Fitting a minibinder to the helical surface of an HNH endonuclease

A protein surface that mixes greasy and charged side chains poses an awkward chemical problem. A binder can gain by covering the nonpolar patches, but it risks stripping water from the polar groups next door without offering them a new partner. This site on an HNH endonuclease was such a surface, with aromatic and aliphatic residues set among arginines and carboxylates.

The target sequence was: MQTFLPYRSFVYSARVLDRQRLGKQRVETMQIMTALVEGTGWIHHPVTKMWRGYENSLMSYQYAICGEWVRRGYVDNVCLDKTLALFQSLPRNRRQPQDPHWLGKKKVHSSHRRNLLRKDPEWYGQFNWPEAPSTEPDYFYPQPLEI

The starting design, a 63-residue helical minibinder, was: MLTELEQNMLYYLTAKAIQDYKNGKFSMEKAYKAKKKNYSVVIGSSEFDELYKIEEKLLKEVL

The two are predicted to dock like this:
């Protein structure tokens, strides 16, 4: 389970995902928000921990993911609406804009590109990324800040 | 200025509006019938051309 970000930009990241990964990303992003808000499901997963405290940014990511899904002609009946309802149920102080501390760091985005190149080298090879595909699953999860 | 959340919300809403137009949810017949119910939201083909242009700008200029 990962929030794929081959780029710092959420929209550009969404636009390069293959159909299968883009479609599944809507569900997984909803599941991460569920864990952050309701404290159920994937609460201990490293991907959930890296978005804790960044729920506004995660909501923005889901808009980009679901926006690209719809732009490609597919339907999203549930994932965006459920994610938004969860986010809006948070107190105002947890809904404030704040970029994840790891967002924009080359190591983070490069690791995601390497994993995508491993998963589907034909599809991701077209983007002229400089990285070699990873040889095994390399799910780099930035550590939470001690804040 | 728009926050990143607001920008990406608009990205989604623009994509949704274009999709609804292509699927016939914004037809002149449906818009005309909606007006008879005291709610009048009419979006024609020229408005959707502008939405495509806004979508491109959102991708390149704002994001």
């Amino acid at each position: 389970m990962q929030t794929f970000l081959p780029y710092r930009s959420f929209v550009y990241s969404a636009r390069v995902l293959d159909r299968q990964r883009l479609g599944k990303q809507r569900v997984e992003t909803m599941q991460i928000m569920t864990a952050l808000v309701e404290g159920t499901g994937w609460i201990h997963h490293p991907v959930t921990k890296m978005w804790r405290g960044y729920e506004n940014s995660l909501m923005s990511y889901q808009y980009a993911i679901c926006g690209e899904w719809v732009r490609r002609g597919y339907v999203d009946n549930v994932c965006l609406d459920k994610t938004l309802a969860l986010f809006q149920s948070l107190p105002r102080n947890r809904r404030q804009p704040q970029d994840p501390h790891w967002l924009g760091k080359k190591k983070v985005h490069s690791s995601h590109r390497r994993n995508l190149l491993r998963k589907d080298p034909e599809w991701y090879g077209q983007f002229n990324w400089p990285e070699a595909p990873s040889t095994e699953p390399d799910y780099f999860y930035p550590q939470p800040l001690e804040i | 200025m728009l926050t990143e959340l607001e920008q990406n919300m608009l990205y989604y809403l623009t994509a949704k509006a274009i999709q609804d137009y292509k699927n016939g949810k914004f037809s002149m017949e449906k818009a005309y019938k909606a007006k008879k119910k005291n709610y009048s939201v009419v979006i024609g083909s020229s408005e959707f051309d502008e939405l495509y242009k806004i979508e491109e700008k959102l991708l390149k200029e704002v994001l």

Every structure and outcome here was computed, not measured, so each is a model's prediction about binding. At the start, the binder's first helix made most of the contacts, running from the target's F10 and S60 past Y63 to V70. Each mutant was built on the best design so far and compared with it.

The first mutant combined L5F, A15E and L59R, and scored far below the starting design. The model could not place it on the target with confidence, so there were no new contacts to inspect. Binder L5 had nestled among the target's N56, M59, S60, Y63 and F87, A15 had lain against the target's V70 and R71, and L59 against its Y12 and R15. A bulkier ring, a charge in place of a small methyl group, or an arginine facing another arginine could each have been responsible.

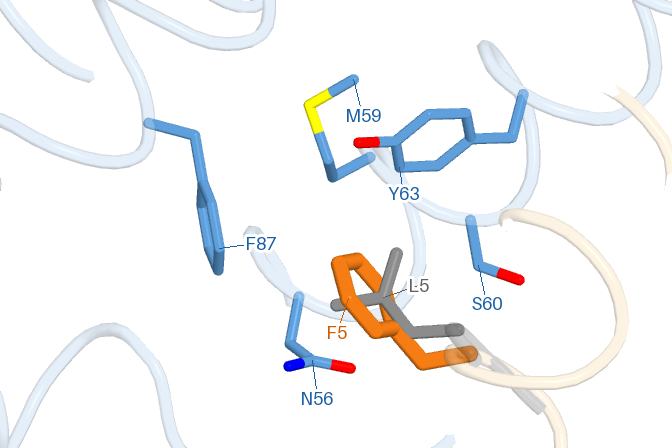
L5F beside the target's N56, M59, S60, Y63 and F87, with the old side chain in gray, the new one in orange and target residues in blue. Here and below, any dashes link polar atoms that lie close in one sampled model; the description keeps to bonds found in a majority of the models.

With E4R, K16M and E55S, predicted binding was reduced. Binder E4 had formed a salt bridge with the target's R8 while sitting near the like-charged D99. Arginine reversed that arrangement, pairing with D99 but facing R8. Binder M16 still touched the target's V70, whereas S55 lost the glutamate's contact with R71, and L5 slipped away from F87. Trading one salt bridge for another did not yield a better design in this combination.

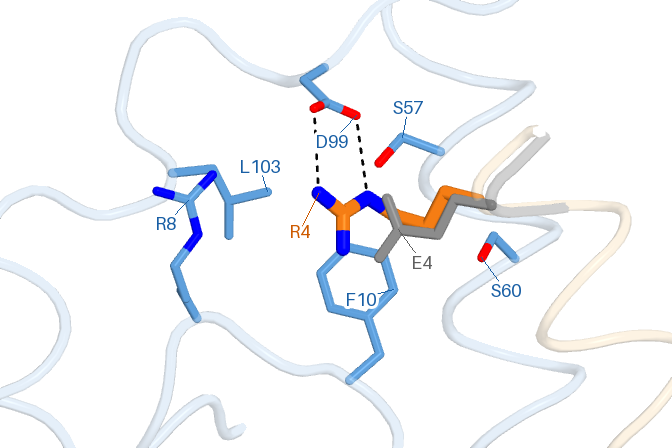
E4R with the target's R8, F10, S60 and D99.

The single replacement K57E was predicted to be advantageous. Neither lysine nor glutamate at this position in the binder's third helix touched the target steadily. The new contacts appeared in the second helix, where binder K37 formed a salt bridge with the target's D81 and N38 hydrogen-bonded to and rested against Y63. The charge reversal may have altered how the binder's helices settled, an indirect effect at best. K57E was carried forward.

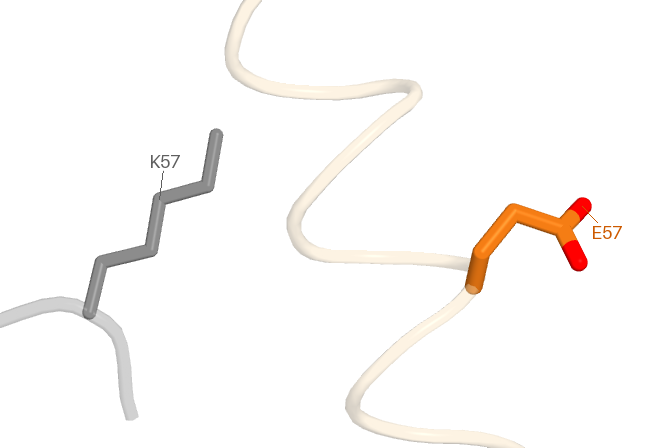
K57E, with the old binder laid onto the new pose and no target residue near enough to draw.

Next came E4D, L5I, Q7V and N38H, and the modelled interface improved. The shorter binder D4 gave up the target's R8 and F10 but kept a backbone hydrogen bond to S60. I5 occupied the leucine's site and regained the target's F87, while V7 stayed out of contact. H38 preserved the hydrogen bond to the target's Y63 and also reached L84, which suits a ring that is both polar and flat. Binder V42 joined in at Y63, although K16 left V70. No single replacement could be credited, and all four were kept.

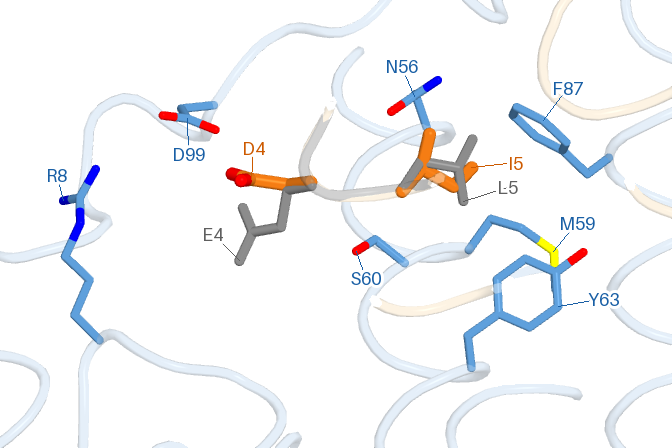
L5I and E4D among the target's R8, N56, M59, S60, Y63, F87 and D99.

A mutant carrying Y21K, K35L and S46T scored far above the best design so far. None of these positions made steady contact with the target, before or after. Elsewhere, binder I43 settled against the target's R92 and R95, K16 returned to V70, and I5 lost F87. Perhaps the replacements helped position the loop bearing I43, where a nonpolar side chain could lie along the hydrocarbon stems of the arginines, but the contacts did not explain so large a gain. All three were carried forward.

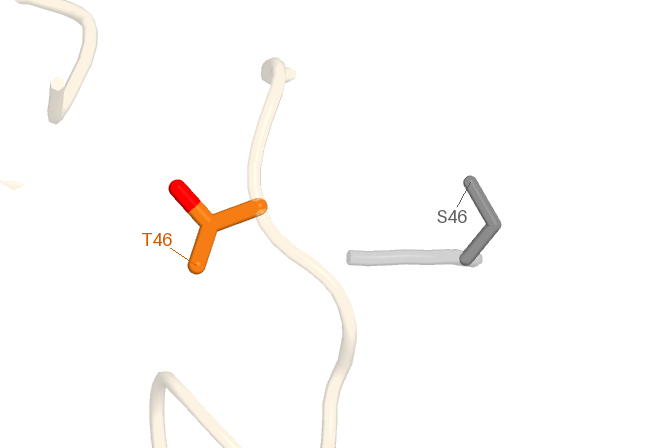
S46T, with the old binder laid onto the new pose and no target residue within drawing range.

I5D was predicted to be damaging. Binder I5 had been surrounded by the target's N56, M59, S60 and Y63, and aspartate replaced all that with a hydrogen bond to S60. Binder D4 also lost its bond to S60, and H38 left the target's L84. New contacts from binder N8 to F10 and from A15 to G67 did not compensate. A carboxylate is costly to take out of water, and it was probably a poor match for this partly greasy hollow.

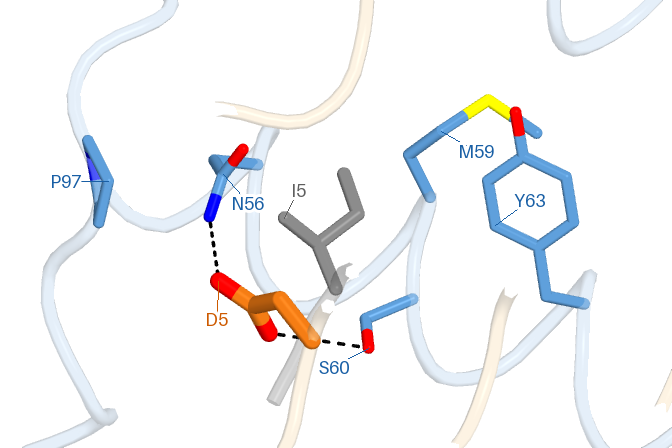
I5D with the target's N56, M59, S60 and Y63.

Together, N8L, H38V, V41S and I43W made the design much less likely to bind, by the model. Binder L8 touched the target's F10 and S60 but could not reproduce the asparagine's hydrogen bond to S60, and V38 likewise lost the bond to Y63. S41 hydrogen-bonded to the target's Q88 but abandoned L84 and F87. Binder I43 had lain along the target's R92, R95, Q96 and P97, with a backbone bond to N56; tryptophan kept only P97 and formed a backbone bond to R92. With both polar and nonpolar contacts disturbed, the blame could not be assigned.

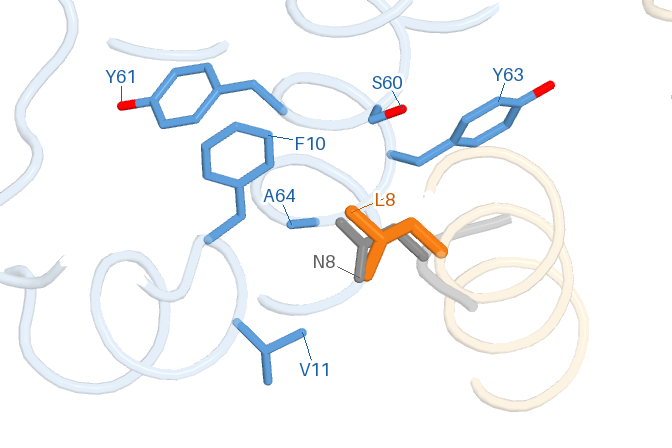
N8L near the target's F10, S60, Y63 and A64.

Q19N left predicted binding essentially unchanged. Binder Q19 had rested on the target's V70 and hydrogen-bonded to the backbone of Y74. Asparagine, one carbon shorter, only grazed V70, and binder I43 also lost the target's P97. These contacts seemed dispensable, but with nothing gained the glutamine stayed.

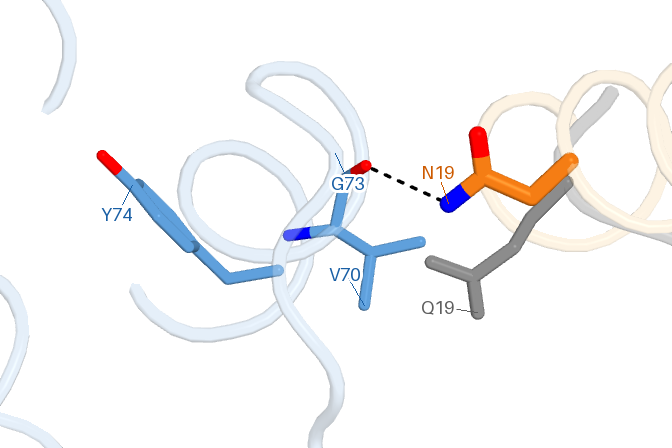
Q19N beside the target's V70, G73 and Y74.

Y11R was predicted to be tolerated, scoring about level with the best design so far. Binder Y11 had lain across the target's V11, G67, E68 and R71, hydrogen-bonding to R15, E68 and R71. Arginine retained only V11 and brought its charge close to R15. Binder K16 gained a bond to the backbone of the target's D76, while D4 lost S60 and I43 lost P97. The contacts did not explain why so much could be shed so cheaply. The replacement was not adopted.

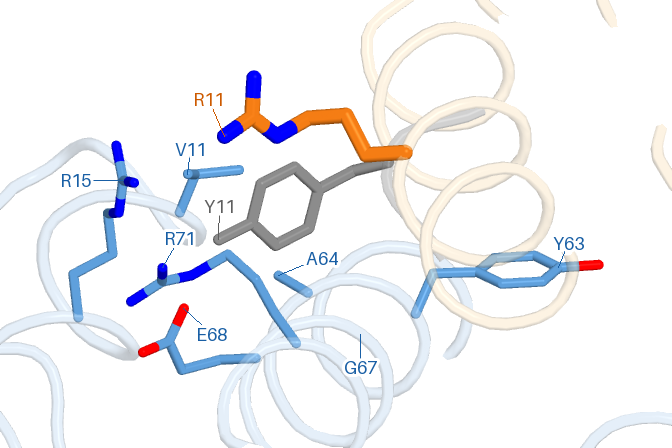
Y11R with the target's V11, R15, G67, E68 and R71.

When D4E, I5L and Y12N were introduced, the modelled interface deteriorated. The first two restored starting residues, with binder E4 keeping the backbone bond to the target's S60 and L5 missing N56. Binder Y12 had covered the target's Y63, C66, G67 and L80. Asparagine bonded to the backbone of Y63 and still touched Y63 and G67, but fell short of C66 and L80. Losing the ring was a plausible cause, though the reversions may have contributed.

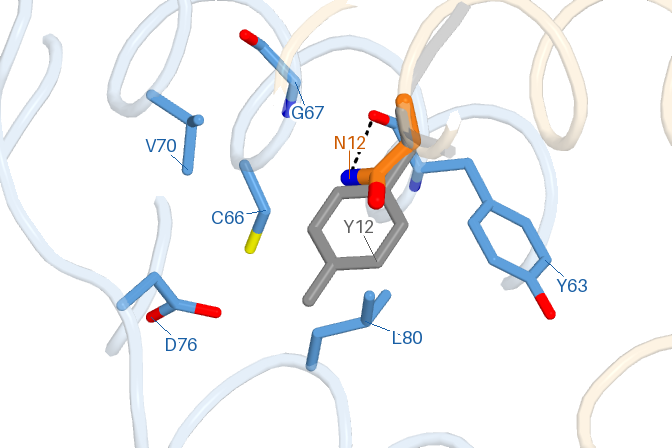
Y12N with the target's Y63, C66, G67 and L80.

K37I made no appreciable difference to predicted binding. By this stage binder K37 only brushed the target's D81, and isoleucine made no steady contact, so there was apparently little to lose. The lysine remained.

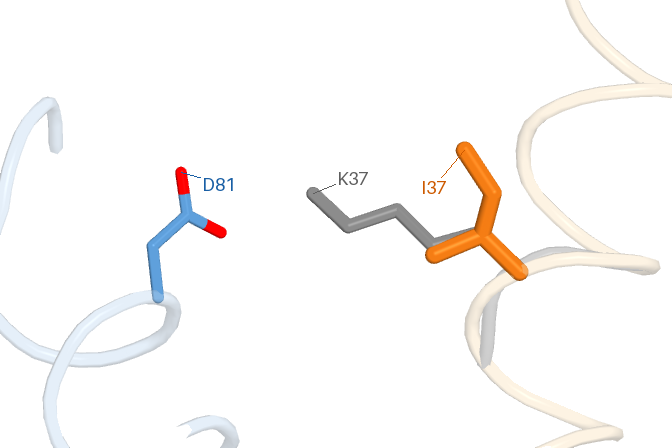
K37I and the target's D81.

The combination of Y11R, K16M and V41N scored far below the best design so far, and the model found no reliable way to seat it. Binder V41 had sat against the target's L84, F87 and Q88, a largely nonpolar patch where an amide would be expected to fit poorly. Since Y11R alone had been tolerated, and methionine at binder position 16 had earlier kept its contact with the target's V70, V41N was the natural suspect. The replacements might also have been harmful only in combination.

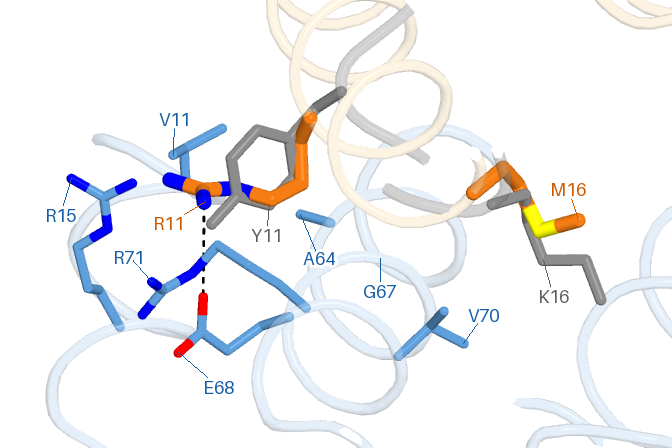
Y11R and K16M near the target's V11, R15, E68, V70 and R71.

After I43V, the design was about as likely to bind as before, by the model. Binder V43 kept the backbone bond to the target's N56 and the contacts with R92, R95, Q96 and P97. A slightly smaller side chain with the same branching near the backbone seemed to do the same job. Isoleucine was retained.

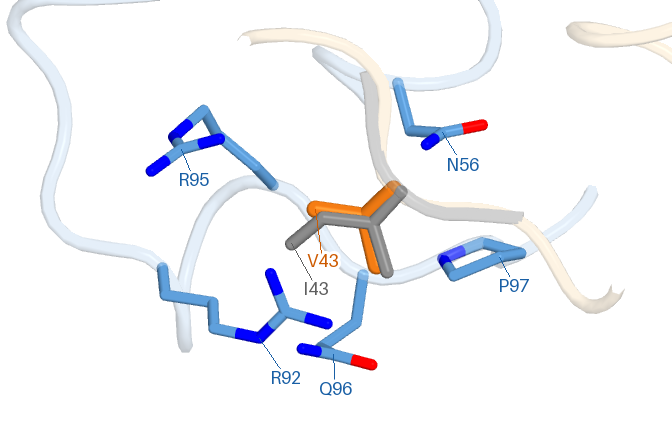
I43V against the target's N56, R92, R95, Q96 and P97.

With K37D, predicted binding stayed much the same. Binder D37 made no steady contact with the target, D81 included, and V41 lost its touch on F87. That lysine, isoleucine and aspartate scored alike suggested that the earlier salt bridge was no longer important. This replacement was also set aside.

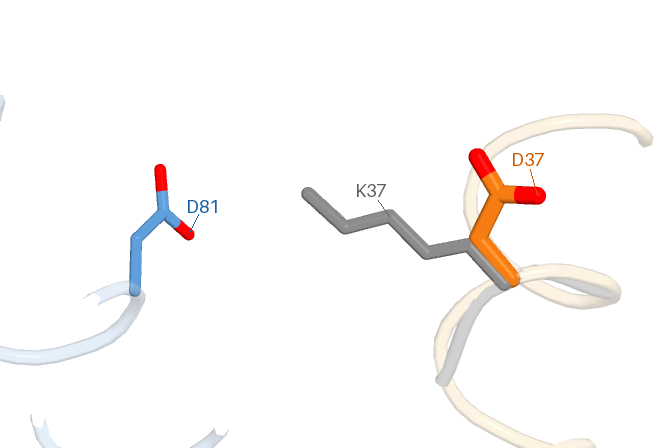
K37D and the target's D81.

A mutant with D4Y, N8Q, Q19Y and V41Q scored below the best design so far. Binder Y4 leaned on the target's D99, removing a pairing of like charges. Q8 touched the target's F10, S60 and A64 but lost the hydrogen bond to S60, and Y19 spread over V70, G73 and V75 while losing the bond to Y74. Q41 bonded to the target's Q88 but gave up F87 and the backbone bond to R95. Binder H38 and I43 also lost L84 and P97, respectively. Larger side chains reached new surface, apparently at the expense of the existing fit.

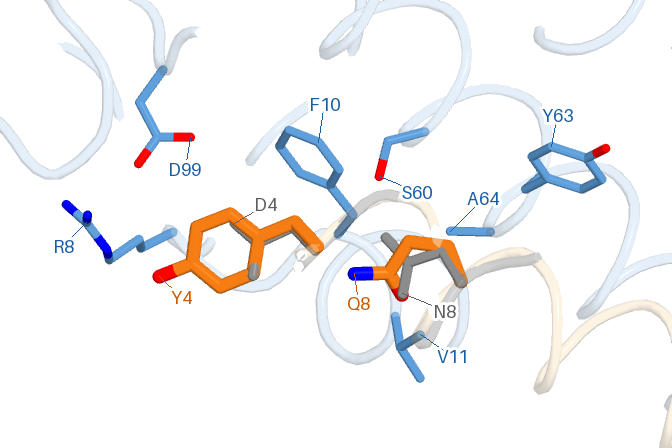
N8Q and D4Y near the target's F10, S60, A64 and D99.

The conservative set I5V, M9V, V42I and I43L reduced predicted binding. Binder V5 reached only the target's S60, although V9 still met Y63. I42 left the target's Y63 and just skimmed P97, while L43 lost R92 and the backbone bond to N56. The backbone bonds from binder D4 to S60 and from V41 to R95 disappeared too. Every replacement was nonpolar, which suggested that length and branching mattered as well as greasiness.

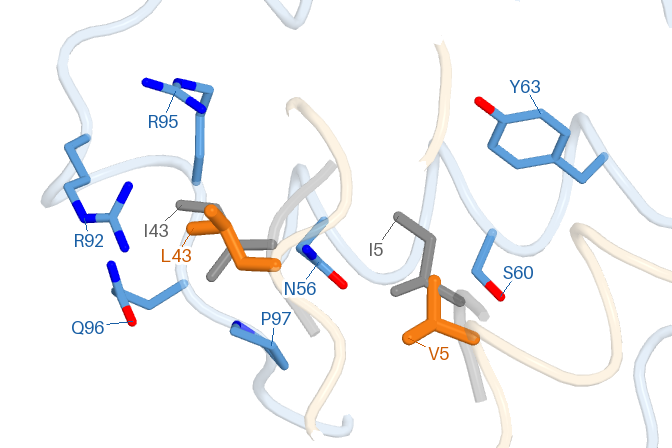
I43L and I5V with the target's N56, S60, Y63, R92, R95, Q96 and P97.

Y12D was predicted to be severely damaging. The binder's tyrosine had covered the target's Y63, C66, G67 and L80, and aspartate held on to none of them. As a lone replacement, it tied the loss to this position. A short, charged side chain probably could neither reach across this mostly nonpolar patch nor sit comfortably against it, consistent with the decline of the mutant containing Y12N.

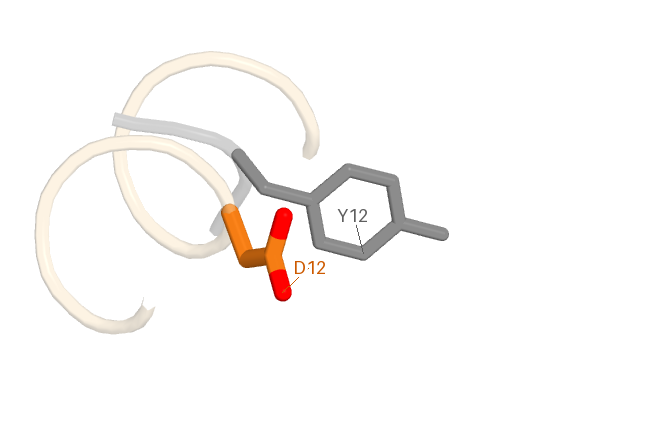
Y12D, with the old binder laid onto the new pose and no target residue close enough to show.

The best design overall was the one reached with Y21K, K35L and S46T, which also carried K57E, E4D, L5I, Q7V and N38H. It scored far above the start, with a confidently predicted interface.

Its sequence was: MLTDIEVNMLYYLTAKAIQDKKNGKFSMEKAYKALKKHYSVVIGSTEFDELYKIEEELLKEVL

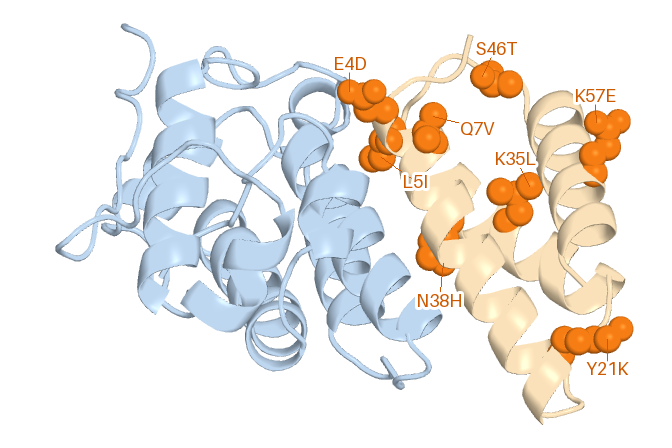
The final complex, with the target in pale blue, the binder in pale orange and side chains that differ from the start as orange spheres.

The predictions favored a binder that covered the nonpolar surface around the target's Y63. The clearest preferences were for tyrosine at binder position 12, reaching C66 and L80, and a branched nonpolar residue such as isoleucine at position 5, against M59 and Y63. Aspartate was damaging at both. At binder position 43, isoleucine or valine suited the stretch from the target's R92 to P97.

Less certainly, because they changed only alongside other residues, the predictions favored valine at binder position 41 against the target's L84 and F87, and hydrogen-bonding side chains at positions 8 and 38, as with N8 to the target's S60 and H38 to Y63. Binder positions 11, 19 and 37 tolerated the single replacements tried, while residues outside the interface could matter a good deal. The changes to avoid, by the model, were short charged or polar groups on the greasy patches, and extra bulk that displaced an existing fit.